Shaping a nanobody interface against a Dabb family protein

The site on this Dabb family protein poses a problem of mixed chemistry. Aliphatic side chains and a proline lie among acidic residues, spread over helix, strand and loop. A binder has to cover the nonpolar surface while compensating any polar group that it takes out of water. The binder here is a nanobody of 113 residues.

Target sequence: MFHHIMRFSLQDGLTVAERDEVCRQIRSLVDLPMVISSSVCQDLGNPANGFSHTAIVLFEGSADYLSYLTDPDHAVIIDFVIPRWKKAMFCDASDEFDPTLYDRIRKTISEMASTPKIIEHIAAITA

Starting nanobody sequence: QVQLQESGGGLVQPGGSLRLSCAASGTNLALGRTGWYRQAPGKERELVASISSLGKANYAESVEGRFTISRDNVKNTLYLQMNSLKPEDTAMYYCRDLLTESWGQGTQVTVSS

All structures and binding effects are computed rather than measured. Numbering runs sequentially along each chain, not by an antibody scheme. Mutations always belong to the nanobody, and each design is compared with the parent sequence, the best one so far.

The first design is L54F+L98V. In CDR2, L54 rests on target V30 and D31, and in CDR3, L98 lies against target I36. The pair weakens predicted binding and is dropped. The model cannot place the variant reliably, so neither the added ring nor the shortened side chain can be singled out.

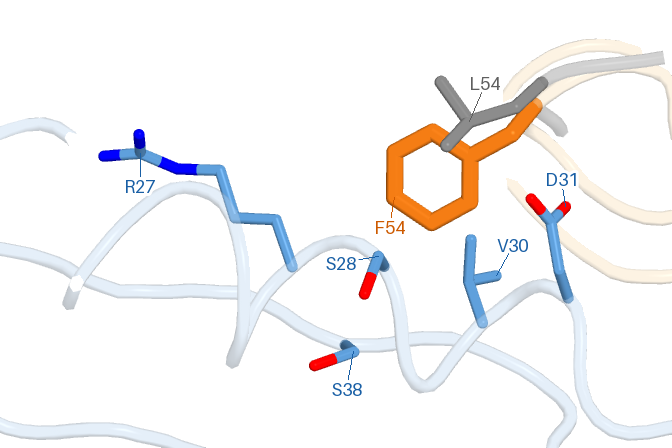
L54F laid onto the earlier pose near target V30 and D31, with the old side chain gray, the new one orange and target residues blue. Dashes in these pictures mark polar contacts in a single prediction; a bond that most other predictions lack is treated as absent in the text.

S52R changes a CDR2 serine that touches target V30 and hydrogen bonds to target D31. The predicted consequence is weakened binding, with no dependable pose. Arginine could in principle pair with aspartate, but it may be too long for a place where a small hydroxyl already reaches.

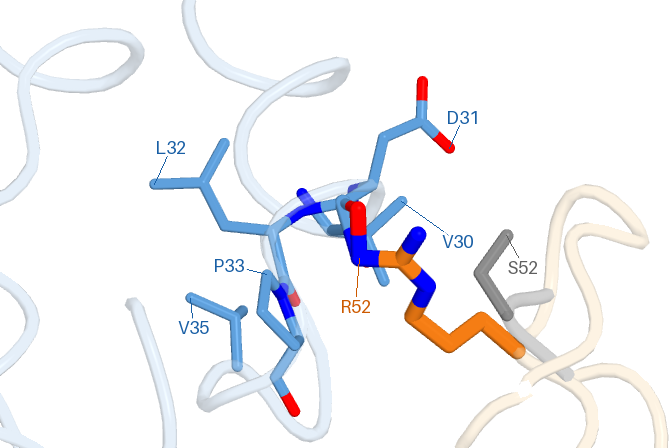
S52R beside target V30, D31, L32, P33 and V35.

L98K+E101R alters two CDR3 residues, L98 on target I36 and E101 on target M1. The variant behaves in the model as an improved binder and becomes the parent sequence. Both contacts survive, while K98 adds a salt bridge to target E60 and R101 adds one to target D95. In CDR1, R33 gains a hydrogen bond to the backbone of target D31 and stops packing against target I36. Long basic side chains probably suit this patch because their stems cover nonpolar surface while their tips reach acids, though the credit cannot be divided between them.

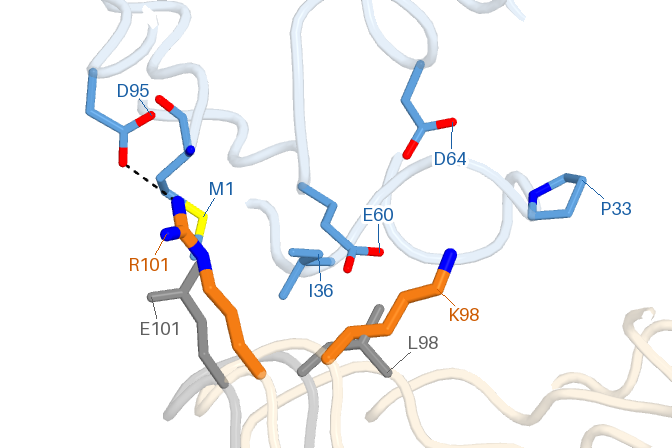
L98K+E101R with target M1, I36, E60, D64 and D95.

S52E+R96S replaces the serine bonded to target D31 and the CDR3 arginine paired with target E60. Computed binding deteriorates sharply versus the parent sequence. No trustworthy pose emerges, but an acid placed beside target D31 and the removal of a salt bridge are both plausible costs.

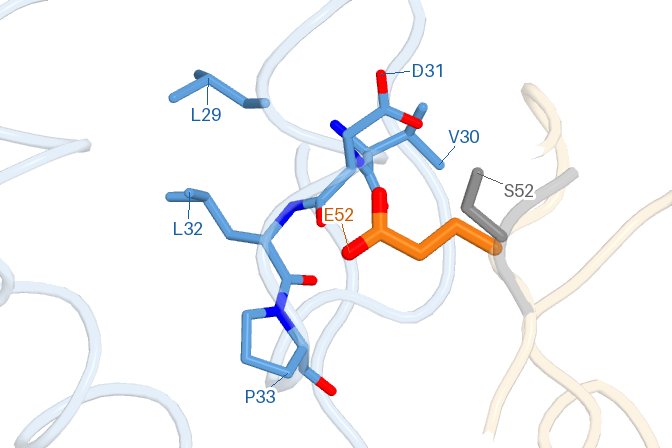
S52E overlaid on the earlier pose, near target V30, D31 and P33.

S52M+K56R changes two CDR2 residues that meet target D31, the serine through a hydrogen bond and the lysine through packing. The model's output is severely impaired binding, with the placement left uncertain. Methionine cannot replace the hydroxyl's hydrogen bond, which may account for some of the loss.

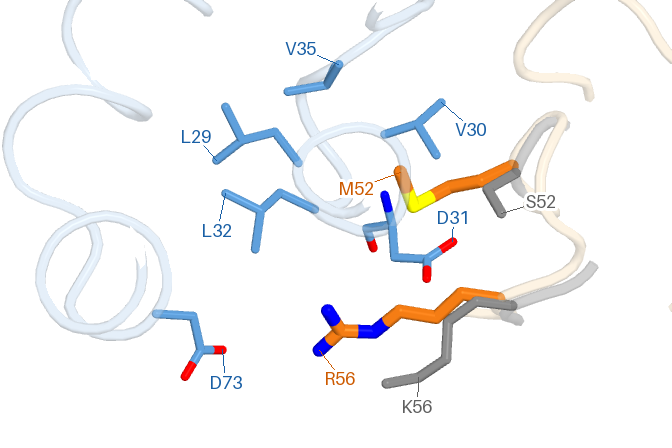
S52M+K56R superposed on the earlier pose, with target V30, D31 and D73.

L54N+N58K replaces the leucine on target V30 and D31 and the CDR2 asparagine on target P33. From the prediction, it seems that this variant binds less strongly than the parent sequence. N54 keeps only target V30, and K58 leaves the proline and merely grazes target D31. S52 also loses its packing on that aspartate, although K98 gains packing on target E60. Uncovering the proline is a likely cost.

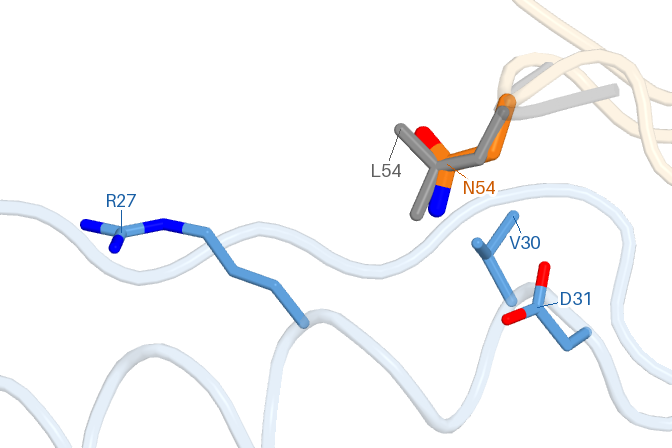
L54N with target R27, V30 and D31.

L99W enlarges a CDR3 leucine that sits against target I36. The mutation greatly weakens predicted binding. There is no reliable pose to inspect, but the rigid indole may not fit where leucine does.

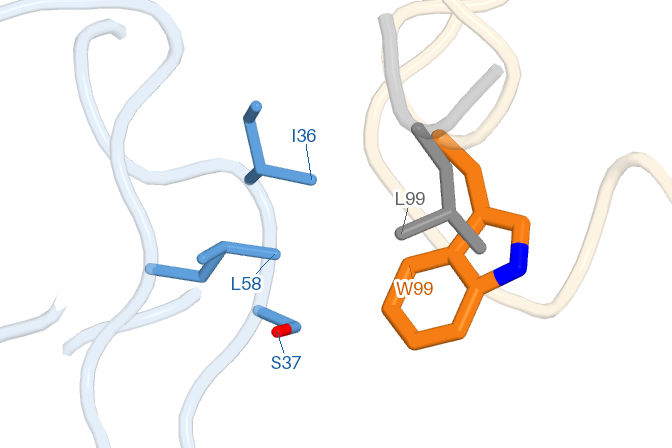
L99W near target I36, S37 and L58.

S52N+L99Y changes the serine bonded to target D31 together with the same leucine on target I36. The computed consequence is much weaker binding, and the model does not settle on an arrangement. Both replacements are larger than the originals, so crowding at either position is possible.

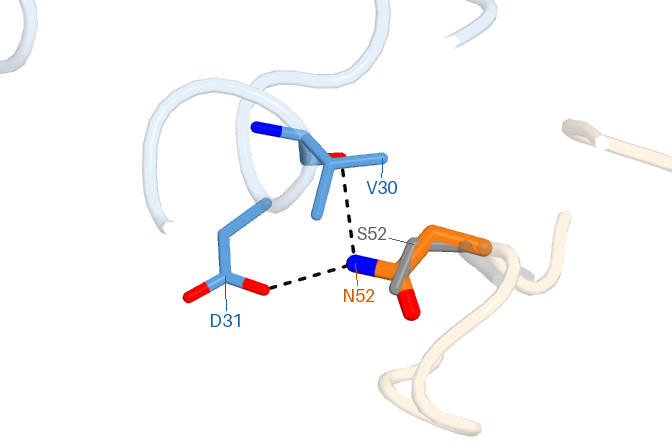
S52N beside target V30 and D31.

S53E+K56R replaces a CDR2 serine that only brushes target V30 and the lysine lying on target D31. The variant is modelled as a badly compromised binder with no clear pose. A new carboxylate near target D31 could be repelled, but K56R also appears in an earlier large loss and may contribute to both.

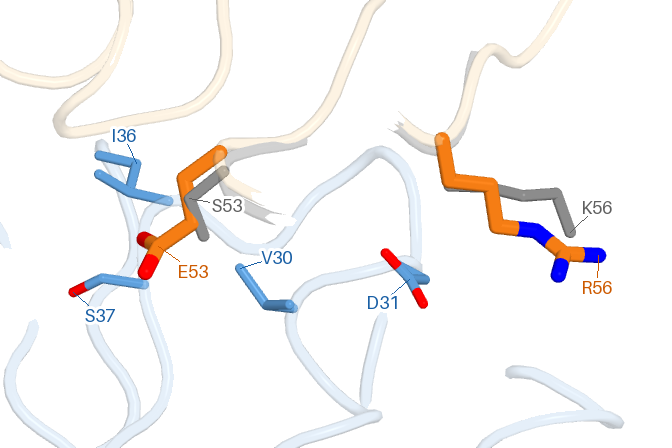
S53E+K56R with target V30, D31, I36 and S37.

N58R acts alone on the asparagine covering target P33. Predicted binding falls far below that of the parent sequence, and the geometry is unresolved. Taken with the earlier lysine design, this suggests that a long cation is a poor partner for the proline surface.

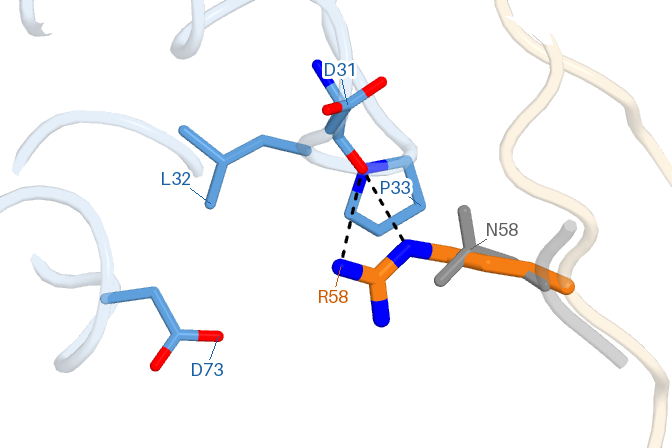
N58R near target D31, L32, P33 and D73.

L54N+N58F again replaces the leucine on target V30 and D31 and the asparagine on target P33. The model reports improved binding, and this becomes the parent sequence. F58 stays on the proline, while N54 only skims the leucine's former partners. K98 and R101 gain packing on target E60, S52 loses its packing on target D31, and R33 loses a main-chain hydrogen bond with target I36. This design differs from L54N+N58K only at position 58, so phenylalanine is favored over lysine there, probably because an aromatic face sits well against a proline ring.

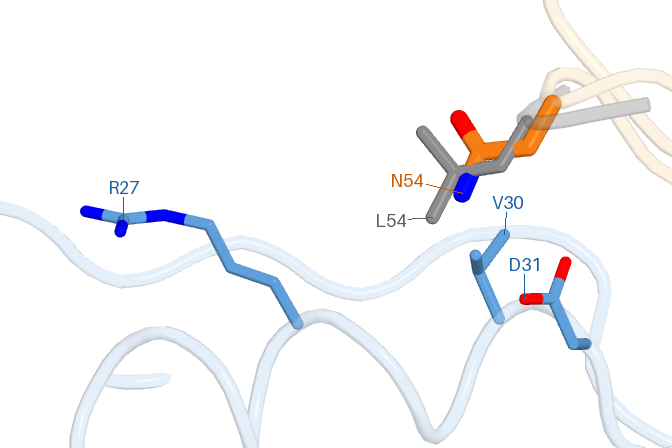
L54N alongside target R27, V30 and D31.

F58H exchanges the ring that now covers target P33. The variant seems, by prediction, to bind about as strongly as the parent sequence, which is retained. Histidine keeps the proline contact, suggesting that a flat ring matters more here than strong hydrophobicity.

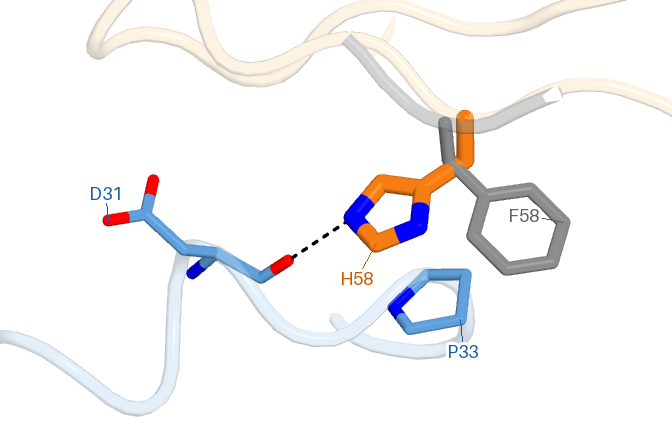
F58H with target D31 and P33.

R101L replaces the arginine that lies along target M1 and E60 and pairs with target D95. It weakens computed binding. Leucine preserves the packing but cannot form the salt bridge, so the charge is probably a real part of what arginine contributes.

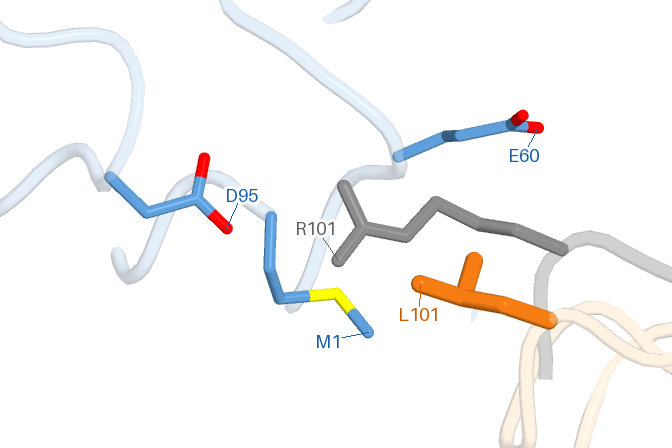
R101L among target M1, E60 and D95.

R33L+S52T changes the serine bonded to target D31 and the CDR1 arginine, which rests on target P33 and hydrogen bonds to the backbone of target V30, D31, L32, P33 and V35. The expected consequence is a large loss of binding, with no credible pose. Leucine's side chain has no donors for backbone carbonyls, a likely cause, though threonine's added methyl may also matter.

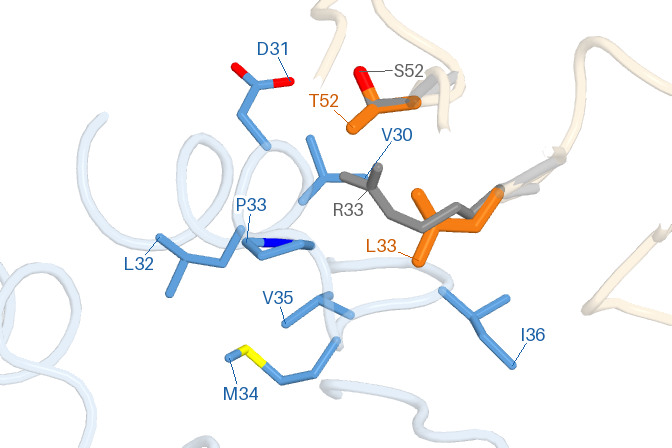
R33L+S52T laid onto the earlier pose, along target V30 through I36.

R33D+K98L replaces that same arginine and the lysine that, in the current parent sequence, touches target I36 and forms salt bridges with target E60 and D64. The variant behaves computationally as a far poorer binder and cannot be placed with confidence. Aspartate would face carbonyl oxygens with a negative charge, and leucine would give up the ion pairs, so either could be responsible.

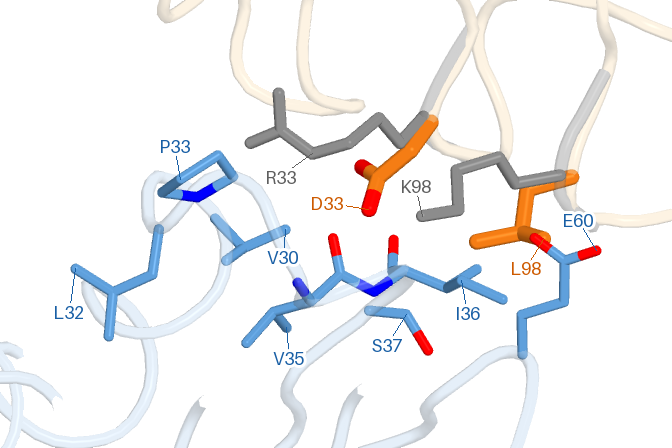
R33D+K98L overlaid on the earlier pose, with target V30, P33, V35, I36 and E60.

G32R+L99F changes a CDR1 glycine at the fringe of target I36 and the leucine packed against that residue. Modelled binding deteriorates greatly versus the parent sequence. R32 now lies on target I36, and F99 shifts to target L58. R33 regains its main-chain bond with target I36 and N54 bonds to target D31, while R101 loses contact with target E60. These contacts do not explain so large a loss, although every design with an aromatic residue at 99 has fared badly.

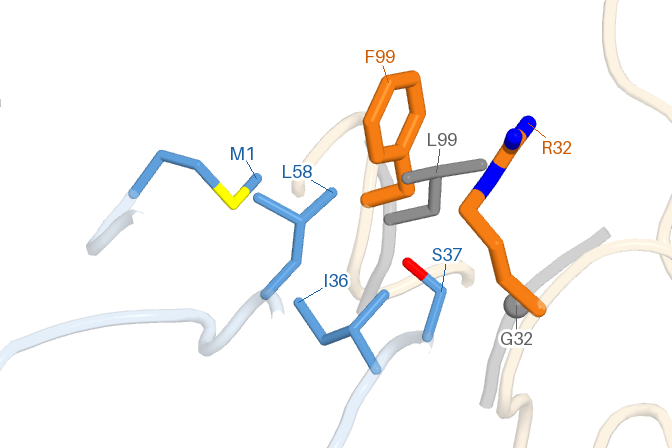
G32R+L99F with target M1, I36, S37 and L58.

R33F+R101Y substitutes rings for the arginine that holds the target backbone and the arginine that meets target M1, E60 and D95. It appears from the model that the variant binds far less strongly than the parent sequence, and its pose is uncertain. Presumably phenylalanine cannot stand in for the hydrogen bond donors, nor tyrosine for the charge.

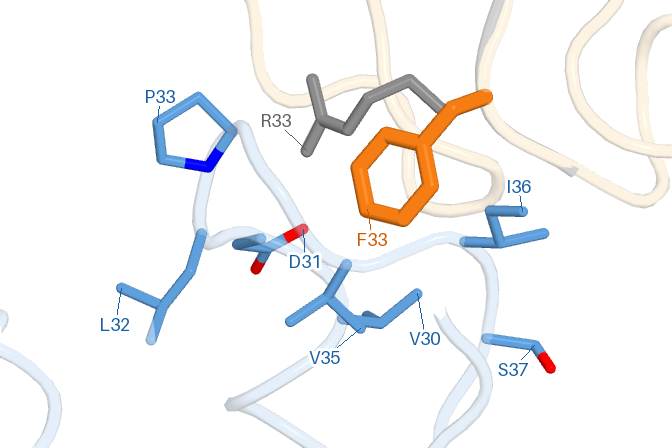
R33F superposed on the earlier pose, near target V30, D31, L32, P33 and V35.

S53V+F58H changes the serine that scarcely reaches target V30 and the phenylalanine on target P33. The pair improves predicted binding and becomes the parent sequence. V53 packs against target V30, H58 keeps the proline, and N54 gains both packing and a hydrogen bond with target D31. Since F58H alone makes little difference, the gain probably comes from valine, which supplies a compact nonpolar partner for the target's own valine.

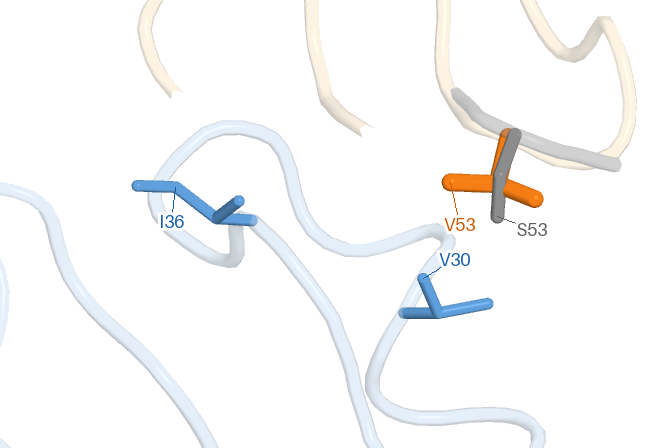
S53V with target V30 and I36.

R96K changes the arginine that forms a salt bridge with target E60. The predicted consequence is strengthened binding, and the mutation is kept. Lysine makes the same salt bridge, so the contacts offer no explanation for the preference.

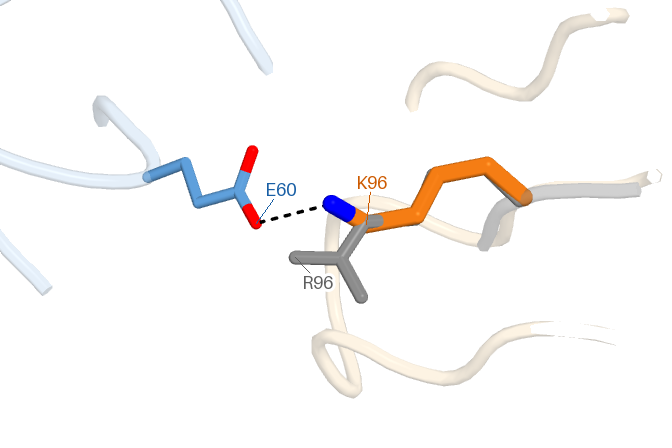
R96K beside target E60.

This design is the best overall. It carries S53V+L54N+N58H+R96K+L98K+E101R, has a confidently modelled interface, and is predicted to bind far better than the starting nanobody.

Final nanobody sequence: QVQLQESGGGLVQPGGSLRLSCAASGTNLALGRTGWYRQAPGKERELVASISVNGKAHYAESVEGRFTISRDNVKNTLYLQMNSLKPEDTAMYYCKDKLTRSWGQGTQVTVSS

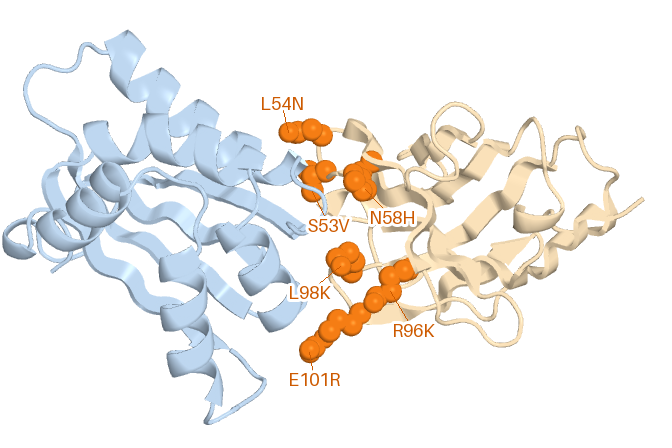
The whole final complex, with the target pale blue, the nanobody pale orange and side chains that differ from the start shown as orange spheres.

The predictions favor a binder that gives each part of this site its own chemistry. The target backbone from V30 to V35 calls for the hydrogen bond donors of binder R33. Every design lacking that arginine fares far worse, although each also carries a second mutation. The acidic patch favors basic residues in CDR3, with K96 on target E60, K98 on target E60 and D64, and R101 on target D95. Their stems matter too, it seems, since K98 joins L99 in covering target I36 and R101 lies on target M1.

In CDR2, the favored side chains are mostly compact: serine at 52 and asparagine at 54 to hydrogen bond with target D31, valine at 53 against target V30, and histidine or phenylalanine at 58 over target P33. Lysine remains at 56, packed against target D31.

The predictions argue against larger residues at binder position 52, aromatic rings at 99, long cations at 58 and loss of the charge at 101. Arginine at 56 and new acids in CDR2 are also suspect, though seen only in paired mutations. Positive charge is favored where it reaches target E60, D64 and D95, while the surface around target V30, D31 and P33 appears to reward close fit and well-placed hydrogen bonds over added charge.